# Reading a nanobody interface on an HP0495 family protein

The starting design is a 114-residue nanobody that sits against the strands and neighbouring loops of an HP0495 family protein from Desulfogranum. The target sequence may be just one domain.

Target: MKKKTLNIPVEGCKPEISYPCLWQYKIIGTDRDSIIDAVMDLLPTTDHLLANSHTSSGGRYVSMNLELVVQSEEQRLSLYDQLVKNPVIKIVL

Starting nanobody: QVQLQESGGGLVQAGGSLRLSCAASGSIPSNSFMGWYRQAPGKQREFVAISVRTVTAYAGSVKGRFTISRDNAKNTVYLQMNSLEPEDTAVYYCNVRDTVNNYWGQGTQVTVSA

The predicted pose of the binder on its target:
Amino acid sequence: MKKKTLNIPVEGCKPEISYPCLWQYKIIGTDRDSIIDAVMDLLPTTDHLLANSHTSSGGRYVSMNLELVVQSEEQRLSLYDQLVKNPVIKIVL
Amino acid sequence: QVQLQESGGGLVQAGGSLRLSCAASGSIPSNSFMGWYRQAPGKQREFVAISVRTVTAYAGSVKGRFTISRDNAKNTVYLQMNSLEPEDTAVYYCNVRDTVNNYWGQGTQVTVSA
């Protein structure tokens, strides 16, 4: 009968997220200017970077990277929710 | 075109300290993201620390040990590294980015011996 002692891999244990932290969202939609406007409306006073990503497959979609320092898990999750619910944004990763 | 030059790397014993500097060749707006990344052999480049205006953030593995600071008048960002561990051994890269630009330095080697 085989008995195996399992070593728990380091990558299998996630460290807790320590805030503030640098966070990145990938935002995918069909119109770059609409995405820019939506992000500016959500983050009017918060320093952030919204930069183009490479051309999406098929040419129908644009991809942008949003980076900012998030101060709390509540902020991080609230931003995700607000981005996902915006009709000009198709996918948030 | 902004050029970035890191300095301050070297060999240090575990528990020791080093201070890295990154001098930019031109004026850097205060709302630019200035930061440090590192790459150990065989691993992907990873985030260490970032500064934008007065806000800072750190990778969890270095929080409490490393401190990023910037001197906007000198267009320089610093990384004070305390309580160094062998796992901190890597090439450390300075990065400055904004909406249009993404600049990287050539890197400085930090080696922490047991």
């Amino acid at each position: 009968m085989k008995k195996k002692t399992l070593n728990i891999p380091v990558e299998g244990c996630k460290p807790e997220i320590s805030y503030p932290c640098l966070w990145q969202y990938k935002i995918i939609g069909t119109d770059r200017d609409s995405i820019i406007d939506a992000v500016m409306d959500l983050l009017p006073t918060t320093d952030h970077l919204l930069a183009n990503s490479h051309t999406s497959s098929g040419g129908r979609y644009v991809s942008m990277n949003l980076e900012l320092v998030v101060q709390s898990e509540e902020q991080r999750l609230s931003l995700y929710d607000q981005l996902v619910k915006n009709p000009v944004i198709k996918i948030v990763l | 075109q902004v050029q970035l030059q890191e300095s301050g790397g070297g060999l240090v014993q575990a528990g020791g300290s080093l201070r890295l500097s990154c001098a930019a060749s031109g004026s850097i707006p205060s709302n630019s993201f200035m930061g440090w990344y590192r790459q150990a052999p065989g691993k992907q480049r990873e985030f260490v620390a970032i500064s934008v205006r007065t806000v800072t953030a750190y990778a969890g593995s270095v929080k409490g040990r490393f401190t990023i600071s910037r001197d906007n008048a000198k267009n320089t960002v610093y990384l004070q590294m305390n309580s160094l561990e062998p796992e901190d051994t890597a090439v450390y890269y300075c990065n400055v980015r904004d909406t249009v630009n993404n600049y990287w330095g050539q890197g400085t080697q930090v080696t922490v011996s047991a």

Numbering is sequential along each chain, with no antibody scheme. The nanobody's F33, in CDR1, rests on target L22, H48, L49 and L68. CDR2 lies across target C21, L22, D47 and V69, while CDR3 reaches target L49 and E67. From the framework, F47 meets target L22, and K63 hydrogen-bonds to target S18 and the Y19 backbone.

All structures and binding outcomes here are computed, and none has been checked by experiment. Every replacement is in the nanobody, and each variant is built on and compared with the reference, the best design so far.

## 1. What does asparagine do at position 99?

The replacement is T to N at position 99, in CDR3, where threonine grazes target L49, L50 and A51.

Prediction: The variant is predicted to bind more tightly and becomes the reference. N99 hydrogen-bonds to the backbone of target L50, probably because its amide reaches further than threonine's hydroxyl.

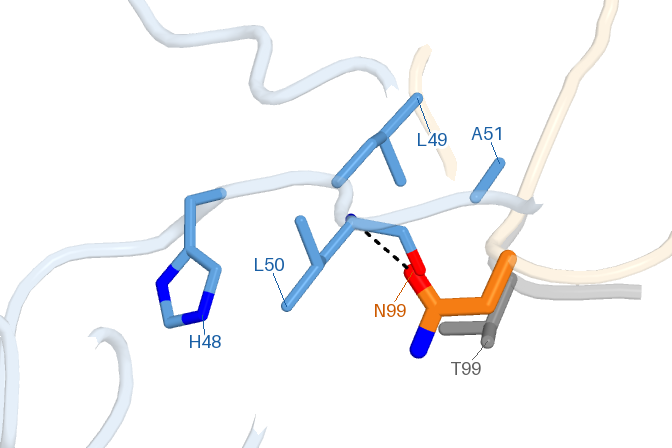
T to N at position 99 beside target H48 through A51, with the old side chain gray, the new one orange and target residues blue. Each close-up shows one of several predicted models, with close polar atoms joined by dashes; only those that persist from model to model count as bonds in the text.

## 2. What happens with valine at 50 and leucine at 58?

CDR2 takes I to V at position 50 and Y to L at position 58. I50 rests against target L22, and Y58 skims target P20.

Prediction: Tighter binding is predicted, and both replacements join the reference. The contacts stay the same, so they neither explain the gain nor show which replacement earns it.

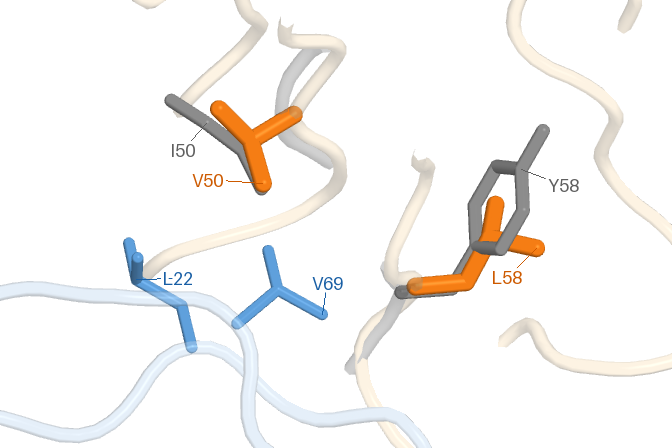
I to V at position 50 and Y to L at position 58, with target L22 and V69.

## 3. How do tryptophan at 50 and glutamate at 57 fare?

This variant pairs V to W at position 50 with A to E at position 57. V50 contacts target L22, and A57 lies against target C21 and V69.

Prediction: The pair is predicted to be severely damaging, and no reliable pose emerges. A bulky ring or a charge could each disrupt this nonpolar patch.

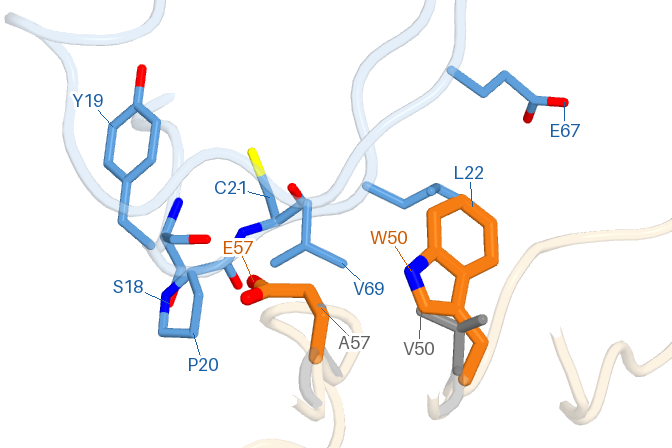
V to W at position 50 and A to E at position 57, overlaid on the earlier design's pose near target C21, L22 and V69.

## 4. What does threonine do at position 33?

Next comes F to T at position 33. In the reference, the ring touches target L22, D47, H48, L49 and L68.

Prediction: Binding is predicted to be far weaker, with no trustworthy placement of the nanobody. Threonine is probably too small to bridge those residues.

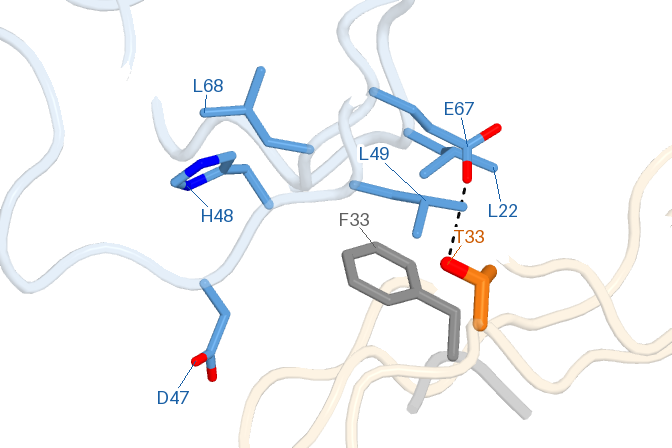
F to T at position 33, among target L22, H48, L49 and L68.

## 5. How does proline fare at position 98?

The replacement is D to P at position 98, where aspartate only brushes target L49.

Prediction: The variant is predicted to bind much more weakly. P98 makes no lasting target contact, and N99 loses its hydrogen bond, although A57 now meets target P20 and V100 meets target A51. Proline's constrained backbone may reshape CDR3.

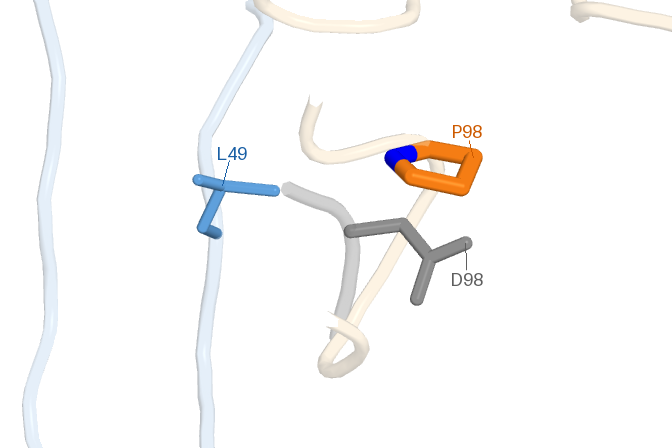
D to P at position 98, near target L49.

## 6. What happens with glycine at 33 and serine at 58?

Here F to G at position 33 accompanies L to S at position 58. F33 spans the patch around target L22 and L49, while L58 hardly reaches target P20.

Prediction: Heavy damage is predicted, and the pose becomes uncertain. Losing the ring is the likelier cause, given variant 4, but serine may contribute.

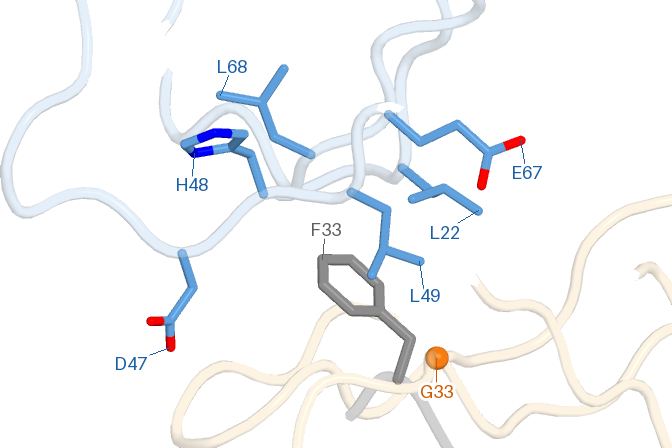
F to G at position 33, among target L22, H48, L49 and L68.

## 7. What does leucine do at position 53?

R to L at position 53 replaces a CDR2 arginine that lies against target D47 and forms a salt bridge with it.

Prediction: Much weaker binding is predicted. L53 still touches D47, and F33 picks up target E67, but the salt bridge is gone. The aspartate appears to need a charged partner.

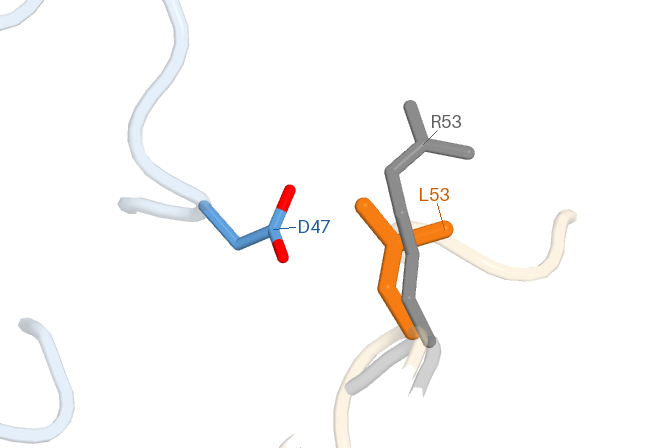
R to L at position 53, beside target D47.

## 8. How does tryptophan fare at position 56?

The replacement is T to W at position 56, where threonine makes only glancing contact with target P20 and V69.

Prediction: Tryptophan is predicted to be tolerated, with little change, and the reference stays. Its contacts are just as faint, suggesting that the extra bulk lies outside the interface.

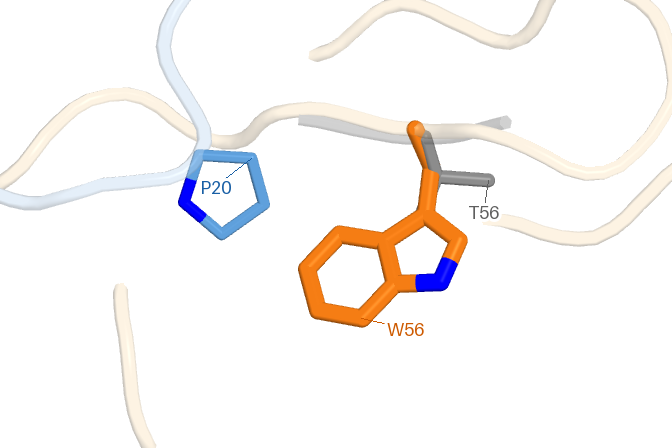
T to W at position 56, near target P20.

## 9. What does aspartate do at position 55?

V to D at position 55 changes a side chain that leans on target V69.

Prediction: This variant is predicted to bind more weakly. D55 keeps the contact, but a carboxylate is probably a poorer neighbour for a nonpolar valine.

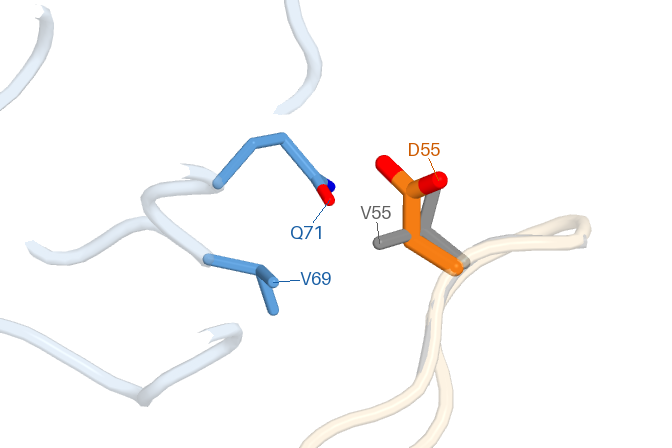
V to D at position 55, beside target V69 and Q71.

## 10. How does leucine fare at position 99?

N to L at position 99 replaces the amide that hydrogen-bonds to the target L50 backbone.

Prediction: The change is predicted to be strongly damaging. L99 merely grazes target L49, L50 and A51. Leucine is similar in size to asparagine, so the missing polar group is the likely problem.

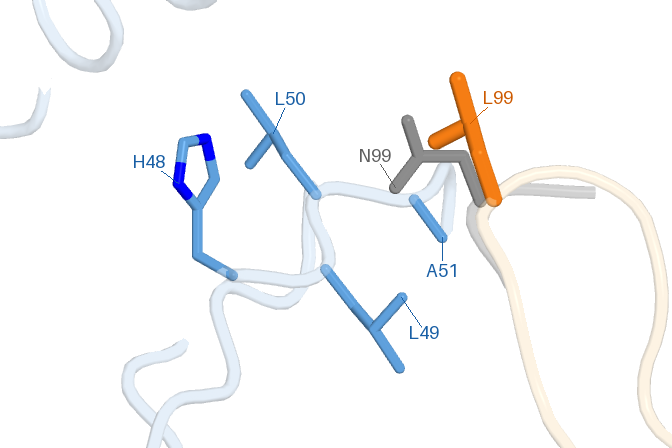
N to L at position 99, alongside target H48 through A51.

## 11. What does glycine do at position 98?

This time the replacement is D to G at position 98, at the fringe of target L49.

Prediction: Weaker binding is predicted. G98 has the same faint contact, which leaves the loss unexplained. Glycine may make the loop too flexible.

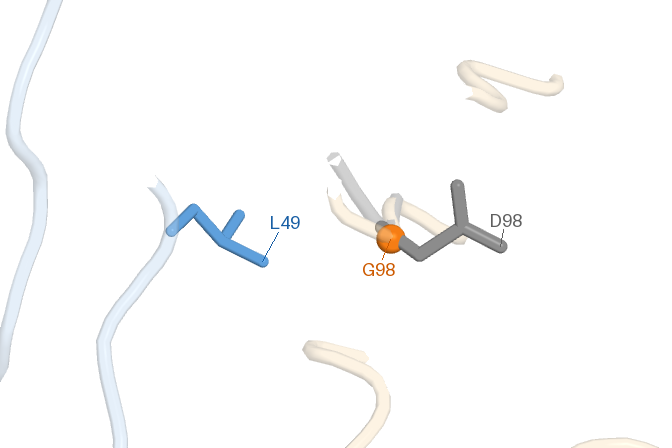
D to G at position 98, near target L49.

## 12. What happens with leucine at 33 and aspartate at 99?

F to L at position 33 comes with N to D at position 99. F33 covers target L22, D47, H48, L49 and L68, and N99 bonds to the target L50 backbone.

Prediction: Together they are predicted to bind far more weakly. L33 reaches only target L49 and E67, and R97 loses its packing against L49. D99 trades the L50 bond for contact with target A51 and a backbone-to-backbone hydrogen bond with target N52. Either replacement could drive the loss.

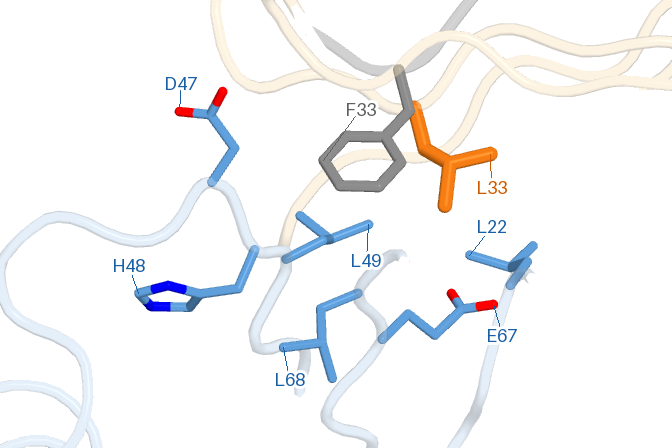
F to L at position 33, among target L22, L49, E67 and L68.

## 13. How does leucine fare at position 50?

The replacement is V to L at position 50, where valine sits against target L22.

Prediction: Leucine is predicted to be very damaging. It only skims target L22 and V69. Valine and the original isoleucine both branch next to the backbone and both pack on L22, so shape seems to matter here.

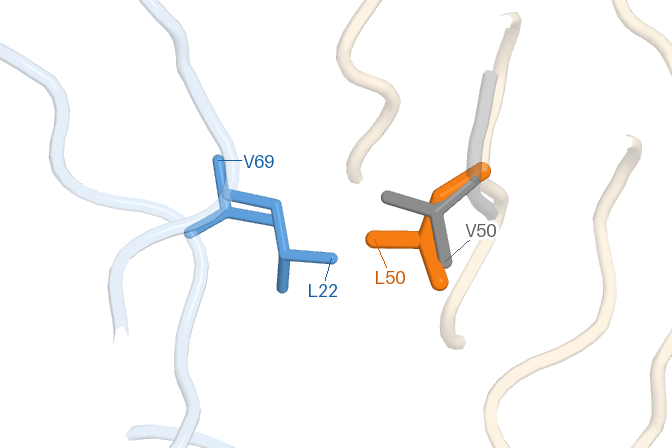
V to L at position 50, near target L22 and V69.

## 14. What happens with lysine at 97 and histidine at 98?

CDR3 takes R to K at position 97 and D to H at position 98. R97 lies on target L49 and forms a salt bridge with target E67, while D98 brushes L49.

Prediction: The pair is predicted to bind more weakly. Both positions keep their contacts, yet N99 loses its hydrogen bond. The loop may shift, though neither replacement can be singled out.

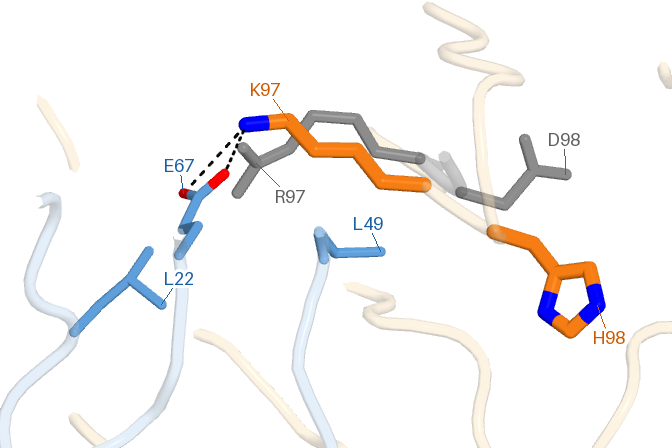
R to K at position 97 and D to H at position 98, with target L22, L49 and E67.

## 15. What does threonine do at position 99?

N to T at position 99 restores the starting residue in place of the asparagine bonded to the target L50 backbone.

Prediction: The reversal is predicted to be damaging. T99 again only grazes target L49, L50 and A51, supporting the idea that asparagine's hydrogen bond matters.

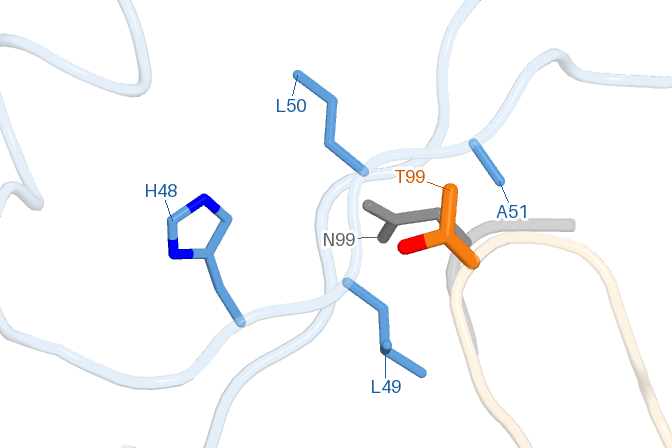
N to T at position 99, alongside target H48 through A51.

## 16. How does tyrosine fare at position 98?

D to Y at position 98 puts a ring where aspartate lightly touches target L49.

Prediction: Binding is predicted to be weaker. Y98 adds no contact, and N99 loses its hydrogen bond. Aspartate may help indirectly, by supporting the shape of CDR3.

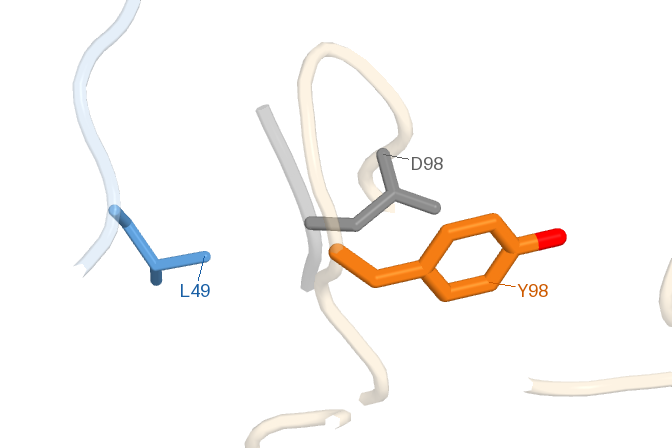
D to Y at position 98, near target L49.

## 17. What does threonine do at position 52?

The replacement is V to T at position 52, in CDR2, where valine presses against target D47.

Prediction: Threonine is predicted to be advantageous, and this variant becomes the reference. T52 keeps the packing and hydrogen-bonds to D47, as do the backbones of R53 and T54. F33 also gains target E67. Removing a nonpolar methyl group beside the carboxylate may let the loop settle around it.

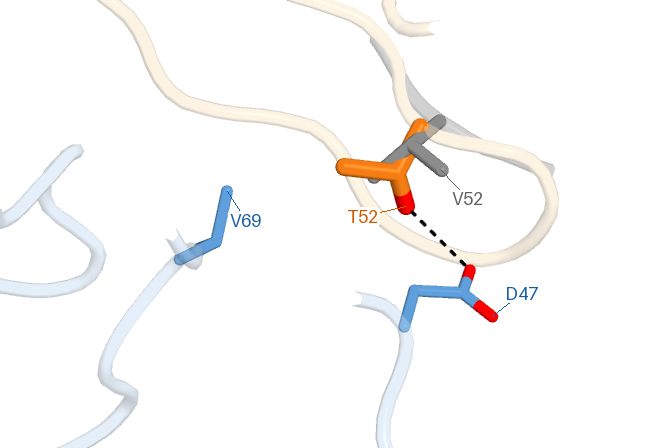
V to T at position 52, with target D47 and V69.

## 18. How does alanine fare at position 52?

T to A at position 52 removes the hydroxyl that hydrogen-bonds to target D47.

Prediction: Alanine is predicted to be tolerated, with binding about unchanged, so the reference keeps threonine. A52 still rests on D47. The hydroxyl seems dispensable, and shedding valine's nonpolar bulk may be what counts.

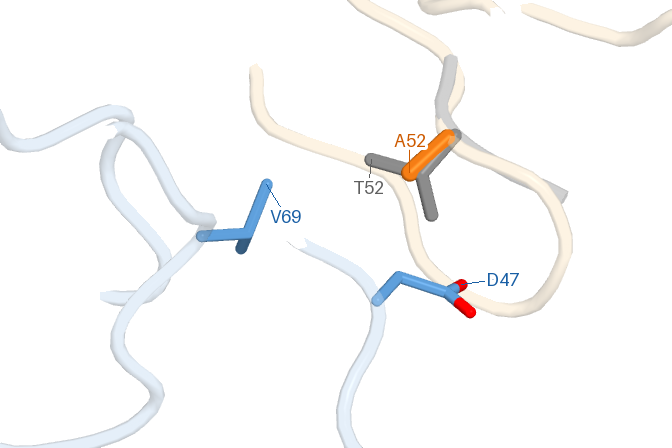
T to A at position 52, with target D47 and V69.

## 19. What does leucine alone do at position 33?

F to L at position 33 replaces a ring that now touches target L22, D47, H48, L49, E67 and L68.

Prediction: The variant is predicted to bind more weakly. L33 keeps only L49 and E67. N31 gains a hydrogen bond to the target H48 backbone, but target D47 loses its hydrogen bonds from T52 and the R53 backbone, along with the salt bridge. The ring probably helps hold CDR2 in place.

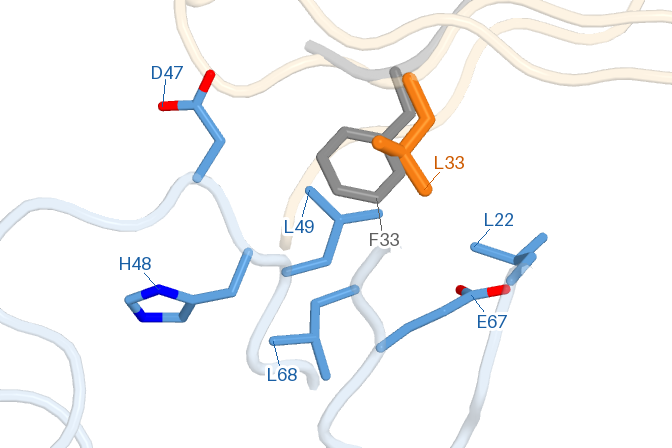
F to L at position 33, among target L22, D47, L49 and E67.

## What this target wants from a binder

The best design is variant 17, which carries V50, T52, L58 and N99. It is predicted to bind far more tightly than the start, with a confidently modelled interface.

Final nanobody: QVQLQESGGGLVQAGGSLRLSCAASGSIPSNSFMGWYRQAPGKQREFVAVSTRTVTALAGSVKGRFTISRDNAKNTVYLQMNSLEPEDTAVYYCNVRDNVNNYWGQGTQVTVSA

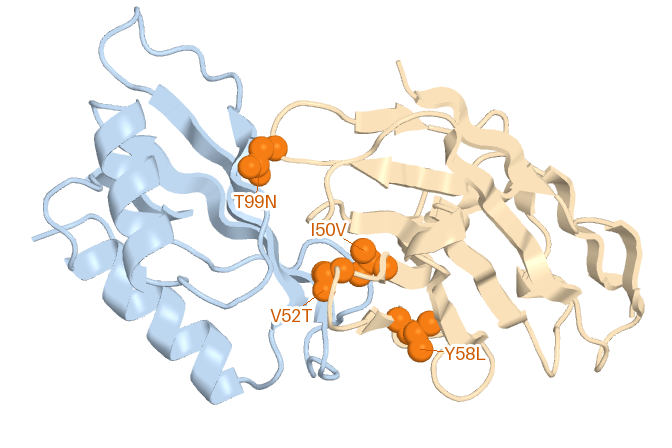
The final complex, with the target pale blue, the nanobody pale orange and side chains that differ from the start as orange spheres.

The predictions favor a nonpolar centre with specific polar contacts around it. Phenylalanine at position 33 covers the patch around target L22, L49 and L68. Valine at 50 and F47 meet target L22, while V55 and A57 rest against target V69.

Around target D47, the predictions favor arginine at 53 and a small residue, threonine or alanine, at 52, with T54 adding hydrogen bonds. In CDR3, they favor asparagine at 99 for the target L50 backbone, aspartate at 98 despite its faint contact, and a retained R97 facing target E67. Framework K63 holds the target loop near S18, though it is untested.

Position 56 accepts bulk without predicted benefit. The changes to avoid are smaller side chains at 33, leucine at 50, 53 or 99, a negative charge at 55, and replacements at 98, especially proline.